Biochemist: How does an antibody grip a surface that mixes exposed hydrophobic side chains with flexible lysines and glutamates? That is the problem posed by this putative quinol monooxygenase from Pedobacter.

The target sequence: MTFVIVGFVNTLTFAQSVQMVRIAKLEIYPEHLAQYKKLLEEEITSSIKKEPGVLTLYAVAEKDRPNFITIFETYLDEQAYQKHLKSPHFIKYKTSTEKMVKNLELIPCLPISLGAKQKH

The starting Fv: VH: EVQLVESGPALVKPTQTLTLTCSFSGFSLTTFKERVSWIRQPPGKALEWLALIRGSEDDDYITYSSSLKTRLTISKDTSKSQVVLTMTNMDPVDTATYYCARSNPLPLGYELAFDLWGRGTLVTVSS VL: QPVLTQPPSASGTPGQRVTISCSGSSSNIAFVLVSWYQQVPGTAPKLLIYGNDDRPSGVPDRFSGSKSATSASLAISGLQSEDEADYYCAAPDARRPTVAVFGGGTKLTVL

This is the structural model for those sequences.
Amino acid sequence: MTFVIVGFVNTLTFAQSVQMVRIAKLEIYPEHLAQYKKLLEEEITSSIKKEPGVLTLYAVAEKDRPNFITIFETYLDEQAYQKHLKSPHFIKYKTSTEKMVKNLELIPCLPISLGAKQKH
Amino acid sequence: EVQLVESGPALVKPTQTLTLTCSFSGFSLTTFKERVSWIRQPPGKALEWLALIRGSEDDDYITYSSSLKTRLTISKDTSKSQVVLTMTNMDPVDTATYYCARSNPLPLGYELAFDLWGRGTLVTVSS
Amino acid sequence: QPVLTQPPSASGTPGQRVTISCSGSSSNIAFVLVSWYQQVPGTAPKLLIYGNDDRPSGVPDRFSGSKSATSASLAISGLQSEDEADYYCAAPDARRPTVAVFGGGTKLTVL
Repeated sequence: MTFVIVGFVNTLTFAQSVQMVRIAKLEIYPEHLAQYKKLLEEEITSSIKKEPGVLTLYAVAEKDRPNFITIFETYLDEQAYQKHLKSPHFIKYKTSTEKMVKNLELIPCLPISLGAKQKH
Repeated sequence: EVQLVESGPALVKPTQTLTLTCSFSGFSLTTFKERVSWIRQPPGKALEWLALIRGSEDDDYITYSSSLKTRLTISKDTSKSQVVLTMTNMDPVDTATYYCARSNPLPLGYELAFDLWGRGTLVTVSS
Repeated sequence: QPVLTQPPSASGTPGQRVTISCSGSSSNIAFVLVSWYQQVPGTAPKLLIYGNDDRPSGVPDRFSGSKSATSASLAISGLQSEDEADYYCAAPDARRPTVAVFGGGTKLTVL
């Protein structure tokens, strides 16, 4: 993928490489939900702060079923993604939360459009 | 010493139920770190993963091969350091060497690295 | 259903470098970490590489692994007659990572 792809506006953020995009869907045991959310927040904060190649980690809970969590994840490229999987803060999160997760579904995605507004 | 040893019948008739036991030492299945899988290999053919078990002293977390899940049951007995696999409705195509293997002590979920294997036990399914 | 594809055979002469590829269907291999196993005939498999490119203690550094978005590779440098064996890649399923998949295996012959 090159910068020559038509339709770019902020060319510094697109198509230099293929971004890795994934959705994680988790069902958390209700008795573990409060601790799980704390550990997830710590992991996301660490990843965004320490890893330039971790671009987006948006985690949300379903309003009516708060133990059902969806995480939208984007990474600069495959190398950044592999580095993230081996990072100490991600390993700590996975190790600490494994028994709290009743179900996990991982969904590799193809990006169609990755738009976000920058906040003031 | 850390090891796993498979045991069970060498010969099973078609339609019978196979029960295999994996006896292990030098580690435990009382935390979510270690995992034990069953893996089989028909003579001269590729390895096929069957099932995985992990969990705590009180709970079992289990995954089965999607193609075989209706025929498989896996359980553990942490007090005996054993994992048991049951496979129903055996057929001659199920003739294989059956291995138990420990996977990677890190629960990364993006890697299943089998760092310790039993020697395997050949199960022949024949009339 | 995920599939890991390996060439059924490979060969080399002593001292050469040989590579064995492992490719995933639908390019989902980019989302997982790959491990490699050596199986000498009549014996259980032995872990050679995990995490795409890490070696467990006791595995010579002439065995190395690498990974791209579409494939994994095992490389054996300084090929020796004892390296004649079957080699398997393995990975978790990218969608359900507690499910494991093995490649079809590669028979390496040392000429």

Structural biologist: It must cover the greasy patches while leaving charges paired or solvated. Every structure and outcome here is computed, with no measured affinity behind it. Numbering runs sequentially along each chain; residues marked heavy or light are the antibody's, and the rest are the target's.

Biochemist: In CDR-L1, light Phe31 lies against Met20, Arg22, Tyr81 and Pro108, and light Leu33 against Gln82, Leu85 and Lys86. Does light F31W with L33Q weaken binding?

Structural biologist: No, it is predicted to strengthen it, and this becomes the working design. Light Trp31 also reaches Val21 and Tyr75, while light Gln33 keeps only Leu85. The larger ring probably fills the patch better, though neither mutation is tested alone.

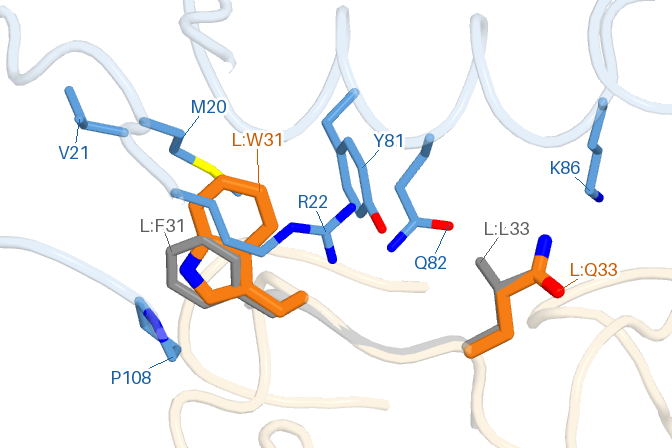
Light F31W and L33Q near Met20, Tyr81 and Gln82, with old side chains gray, new ones orange and target residues blue. The close-ups each come from a single predicted structure, whose polar contacts are dashed; the text follows the consensus of the predictions, so the two can differ.

Biochemist: Heavy Phe32 rests on Glu98 and Lys99, while heavy Asp58 has no steady partner. What would you expect from heavy F32S with D58K?

Structural biologist: Probably no change in predicted binding. Heavy Ser32 only grazes Lys99, and heavy Lys58 forms a salt bridge with Glu31. The loss and gain may cancel.

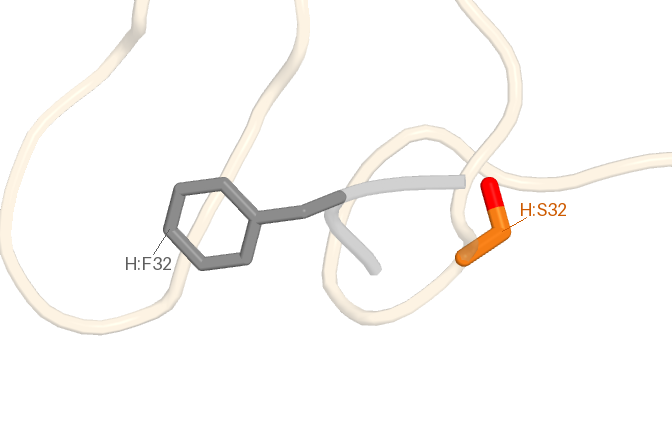
Heavy F32S, with the old binder laid onto the new pose and no target residue close enough to draw.

Biochemist: In CDR-H3, heavy Leu108 makes no lasting contact and heavy Tyr110 leans on Lys94. Imagine heavy L108F with Y110F: how would affinity compare?

Structural biologist: Comparable, as modelled. Heavy Phe108 finds no partner, and heavy Phe110 touches Lys94 and Leu104. The hydroxyl seems dispensable here.

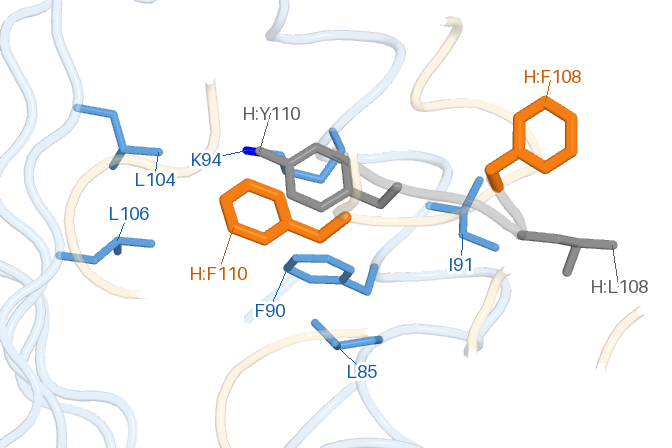
Heavy L108F and Y110F, with Phe90, Lys94 and Leu104.

Biochemist: Heavy Pro107 contacts Ile91. In CDR-L3, light Ala94 brushes Leu106, light Pro97 sits against it, and light Arg95 bonds to it backbone to backbone while touching Pro108. Does heavy P107W with light A94M, R95Y and P97M weaken binding?

Structural biologist: Yes, greatly, in the prediction. Heavy Trp107 meets Lys86 instead, light Met94 and Tyr95 touch Pro108, and light Met97 stays on Leu106. The backbone bond disappears, although heavy Tyr110 gains a hydrogen bond to Arg22. Replacing two prolines and adding bulk may distort both loops.

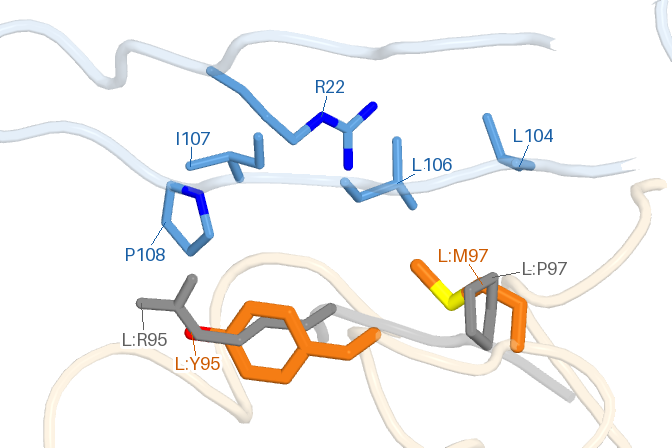
Light R95Y and P97M, with Leu106, Ile107 and Pro108.

Biochemist: Heavy Arg35 pairs with Glu98, heavy Tyr61 touches Tyr29, heavy Tyr110 Lys94, and light Pro97 Leu106. What might heavy R35D, Y61F and Y110F with light P97L do?

Structural biologist: Probably nothing, by the calculation. Heavy Asp35 and Phe61 lose contact, heavy Phe110 shifts to Leu85 and Phe90, and light Leu97 keeps Leu106. Light Arg95 loses its backbone bond too. The contacts don't explain why this is tolerated.

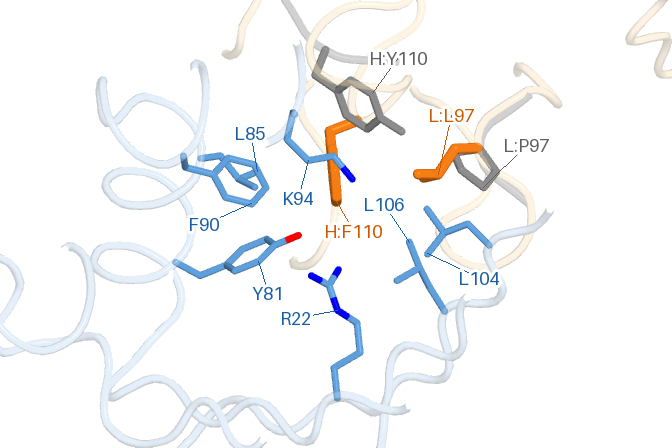
Heavy Y110F and light P97L, with Leu85, Phe90 and Leu106, the old binder laid onto the new pose.

Biochemist: Heavy Arg54 skims Glu98, and light Val32's backbone bonds to Gln82. How would a mutant with heavy R54K and light V32R compare?

Structural biologist: Lower predicted affinity. Heavy Lys54 gains a salt bridge to Glu98 and light Arg32 keeps the backbone bond, but its charge lands near Arg22. Repulsion is the likely cost.

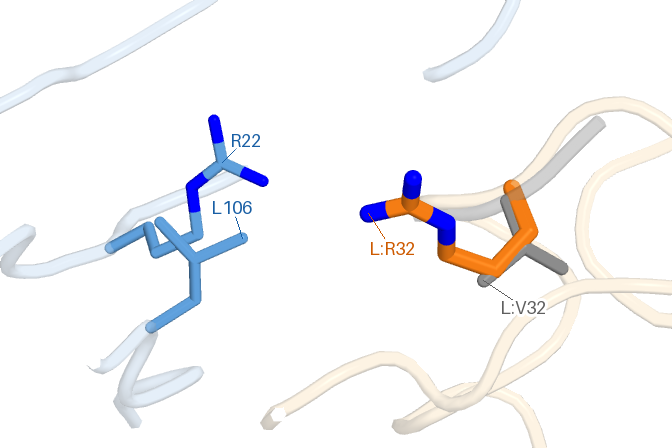
Light V32R, with Arg22 and Leu106.

Biochemist: Heavy Pro105 hardly reaches Glu98, and light Trp31 covers the patch around Met20 and Tyr81. Does heavy P105Q with light W31D weaken binding?

Structural biologist: Yes, predicted binding falls sharply, and the complex can't be modelled with confidence. I suspect the small, charged aspartate on a largely hydrophobic patch, but the lost proline could contribute.

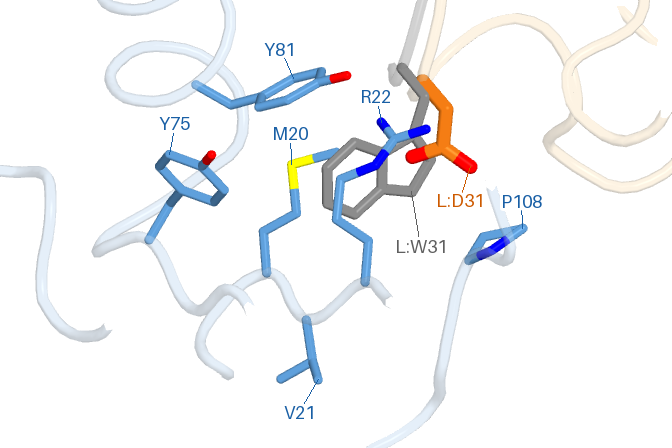
Light W31D, with Met20, Val21, Tyr75 and Tyr81.

Biochemist: Heavy Tyr110 rests on Lys94, and light Gln33 on Leu85. What do you expect of heavy Y110F with light Q33Y?

Structural biologist: Much weaker modelled binding. Heavy Phe110 adds Leu85, Phe90 and Leu106, light Tyr33 keeps Leu85, and light Ala69 gains a backbone bond to Glu78. However, light Val32 and Asn52 lose hydrogen bonds to Gln82, and light Gly51 to Lys86. Since earlier mutants tolerate heavy Y110F, the bulky light Tyr33 probably disturbs that network.

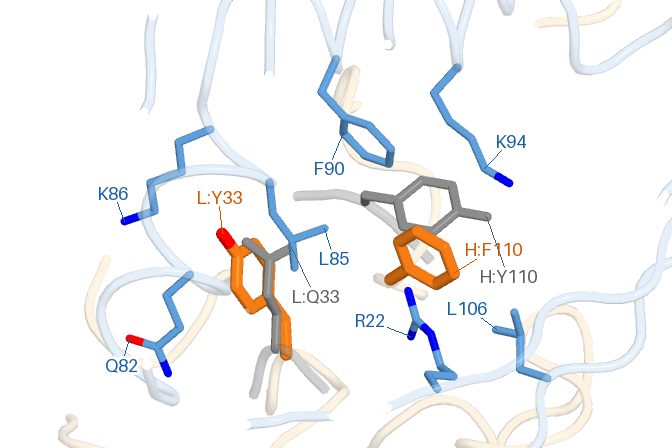
Heavy Y110F and light Q33Y, with Gln82, Leu85, Lys86 and Phe90.

Biochemist: Heavy Phe32 touches Glu98 and Lys99; heavy Lys33, Asp58 and Gly109 hold nothing steadily. Suppose we combine heavy F32S, K33H, D58K and G109V?

Structural biologist: Higher predicted affinity, so all four enter the working design. Heavy Ser32 and Thr30 make backbone bonds to Lys99, heavy Lys58 pairs with Glu31, and heavy Asp59 bonds to Tyr29. Heavy His33 touches Thr95 and hydrogen-bonds to Glu98, while heavy Val109 covers Phe90, Ile91 and Lys94. Heavy F32S with D58K is neutral, so the histidine and valine plausibly make the difference.

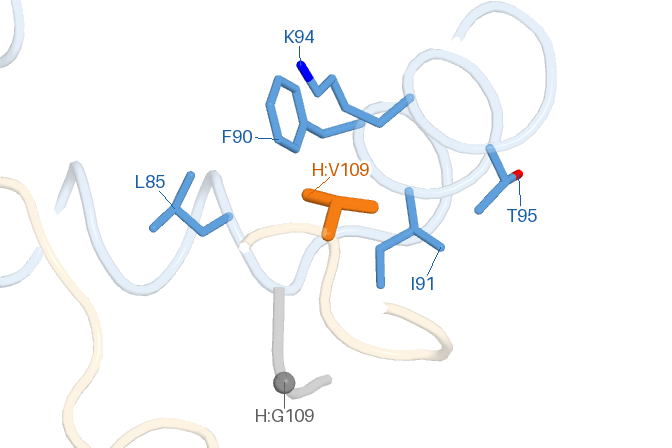
Heavy G109V, with Phe90, Ile91 and Lys94, the old binder laid onto the new pose.

Biochemist: Heavy Leu29 grazes Lys99, heavy Leu108 now touches Lys86, light Ala30 meets Met20 and Gln82, and light Arg95 holds Leu106 and Pro108. Do heavy L29I and L108I with light A30L and R95G weaken binding?

Structural biologist: Yes, they are predicted to. Heavy Ile29 loses contact and heavy Ile108 keeps Lys86. Light Leu30 adds Glu78 but drops the backbone bond to Gln82, and light Gly95 loses Pro108. Either light-chain loss could be responsible.

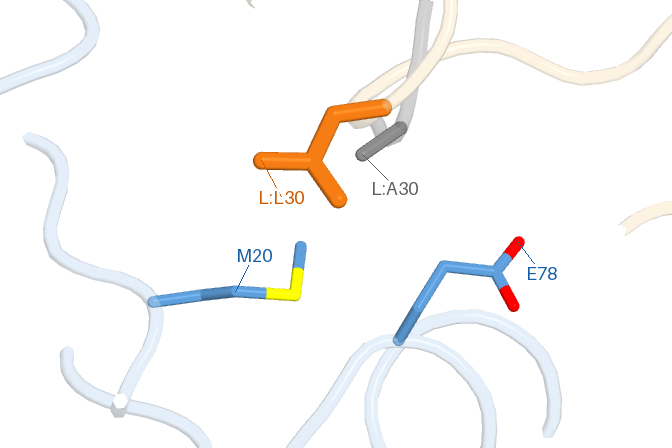
Light A30L, with Met20 and Glu78.

Biochemist: Heavy Ser32 engages Lys99, heavy His33 Thr95 and Glu98, heavy Lys58 Glu31, and light Asn28 Pro108. What would heavy S32Y, H33K and K58Y with light N28Y do?

Structural biologist: Probably nothing to computed binding. Heavy Lys33 and light Tyr28 lack partners, and neighbouring heavy-chain contacts lapse. But heavy Tyr32 lies on Glu98 and Lys99, and heavy Tyr58 meets Tyr29 and bonds to Glu31 and His32, perhaps compensating.

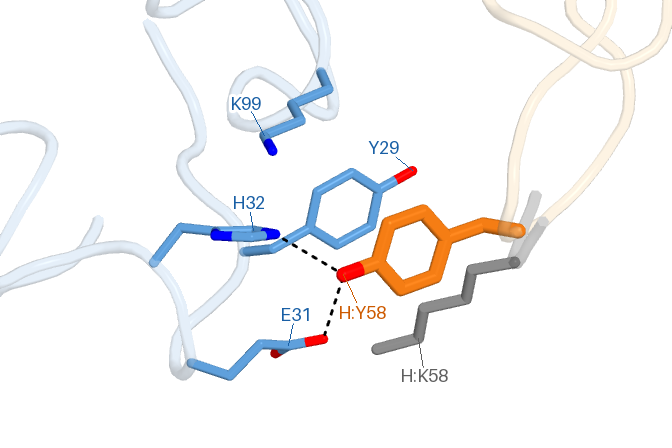
Heavy K58Y, with Tyr29, Glu31 and His32.

Biochemist: Heavy Thr30 bonds to Lys99, heavy Thr31 brushes it, heavy Pro105 skims Glu98, and heavy Val109 covers Phe90, Ile91 and Lys94. Picture heavy T30P, T31S, P105W and V109N: how does affinity compare?

Structural biologist: Roughly unchanged in the prediction. Heavy Pro30 just reaches Lys99, the other three have no stable contact, and heavy Leu106 leaves Thr95. Those losses don't account for the result, but the valine looks replaceable.

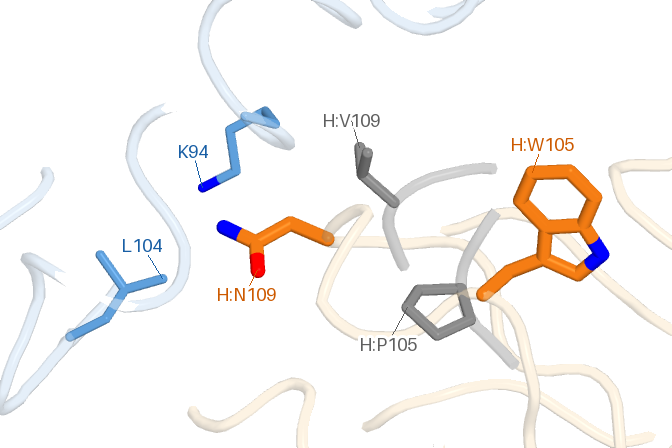
Heavy V109N and P105W, with Lys94 and Leu104, the old binder laid onto the new pose.

Biochemist: Light Asn52 hydrogen-bonds to Gln82, and light Arg95 holds Leu106 and Pro108. Does light N52D with R95G weaken binding?

Structural biologist: Yes, by a large predicted margin. Light Asp52 scarcely reaches Gln82, and light Gly95 keeps its backbone bond but loses Pro108. Light Val32 releases Gln82, and salt bridges from light Asp54 to Lys86 and light Lys67 to Glu78 break, though light Ala69 bonds to Glu78. Extra negative charge may unsettle this already acidic loop.

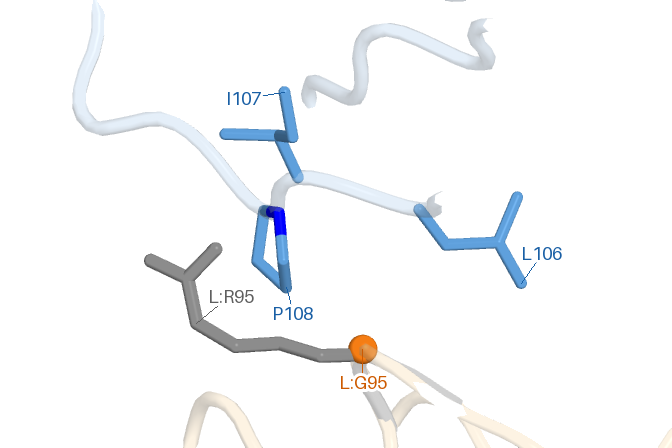
Light R95G, with Leu106, Ile107 and Pro108.

Biochemist: Heavy Leu106 touches Thr95, and heavy Glu111 has no regular partner. What would you expect from heavy L106P with E111G?

Structural biologist: Probably stronger binding, as computed, and both join the working design. Heavy Pro106 keeps Thr95, heavy Gly111 stays uninvolved, and heavy Tyr110 now rests against Lys94 and hydrogen-bonds to it. The benefit may come indirectly, through loop shape.

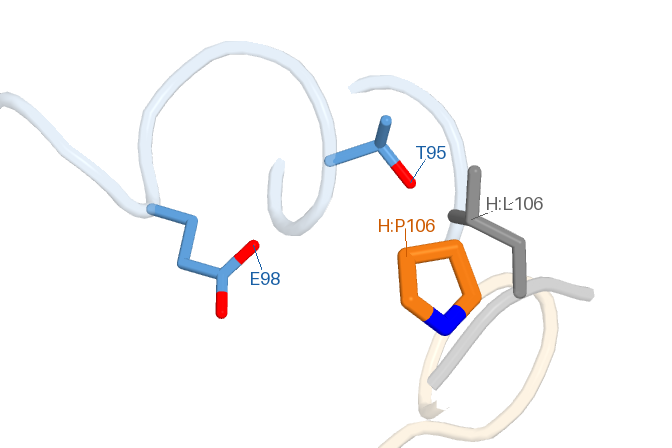
Heavy L106P, with Thr95 and Glu98.

Biochemist: Heavy Arg35 pairs with Glu98, and light Arg95 still holds Leu106 and Pro108. How would a version with heavy R35G and light R95L compare?

Structural biologist: Lower modelled affinity. Heavy Gly35 loses the salt bridge, heavy His33 releases Glu98, and heavy Ser32 releases Lys99. Light Leu95 keeps Pro108 without the backbone bond. An earlier mutant tolerates losing that bridge and bond, so the wider CDR-H1 loosening or the missing light arginine may matter.

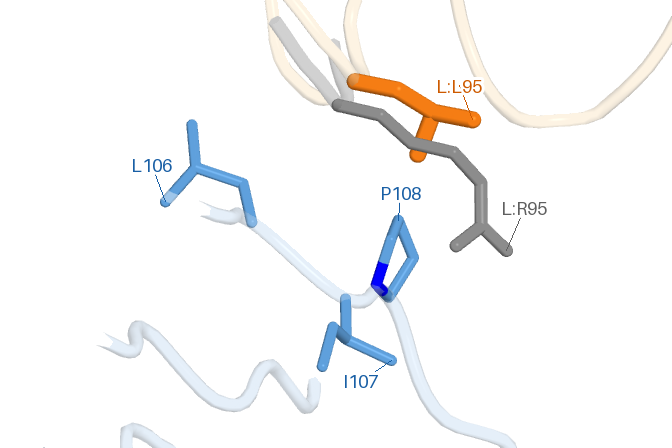
Light R95L, with Leu106, Ile107 and Pro108.

Biochemist: Which design is best overall?

Structural biologist: The one carrying light F31W and L33Q with heavy F32S, K33H, D58K, L106P, G109V and E111G. It is predicted to bind far better than the start, with a confidently modelled interface.

Its sequence: VH: EVQLVESGPALVKPTQTLTLTCSFSGFSLTTSHERVSWIRQPPGKALEWLALIRGSEKDDYITYSSSLKTRLTISKDTSKSQVVLTMTNMDPVDTATYYCARSNPPPLVYGLAFDLWGRGTLVTVSS VL: QPVLTQPPSASGTPGQRVTISCSGSSSNIAWVQVSWYQQVPGTAPKLLIYGNDDRPSGVPDRFSGSKSATSASLAISGLQSEDEADYYCAAPDARRPTVAVFGGGTKLTVL

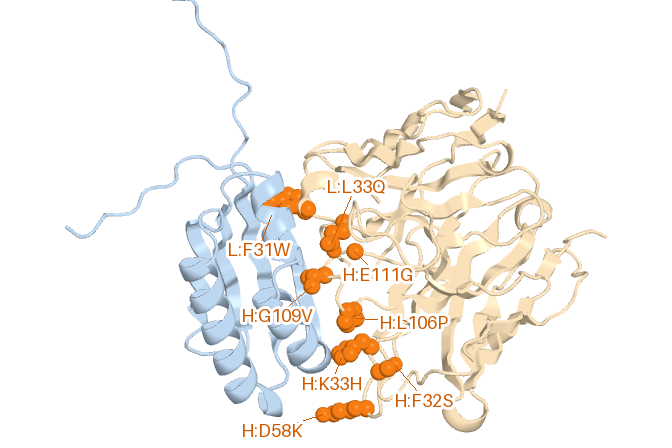
The final complex, target pale blue and binder pale orange, with side chains that differ from the start as orange spheres.

Biochemist: So what does this target want?

Structural biologist: The predictions favor a large aromatic at light 31, over Met20 and Tyr81, and an intact polar network along Glu78, Gln82 and Lys86, involving light Asn52, Asp53, Asp54 and Lys67. They also favor light Arg95 beside Leu106 and Pro108: every mutant replacing it fares worse, though always alongside other mutations.

The heavy chain looks more forgiving. Its best arrangement offers hydrogen-bond donors and positive charges to Glu98 and Glu31 from heavy 33, 35, 54 and 58, with compact nonpolar residues at heavy 106, 107 and 109 and an aromatic at heavy 110 against the helix bearing Lys94. The predictions argue against aspartate at light 31 or 52, positive charge at light 32 near Arg22, and a bulky ring at light 33.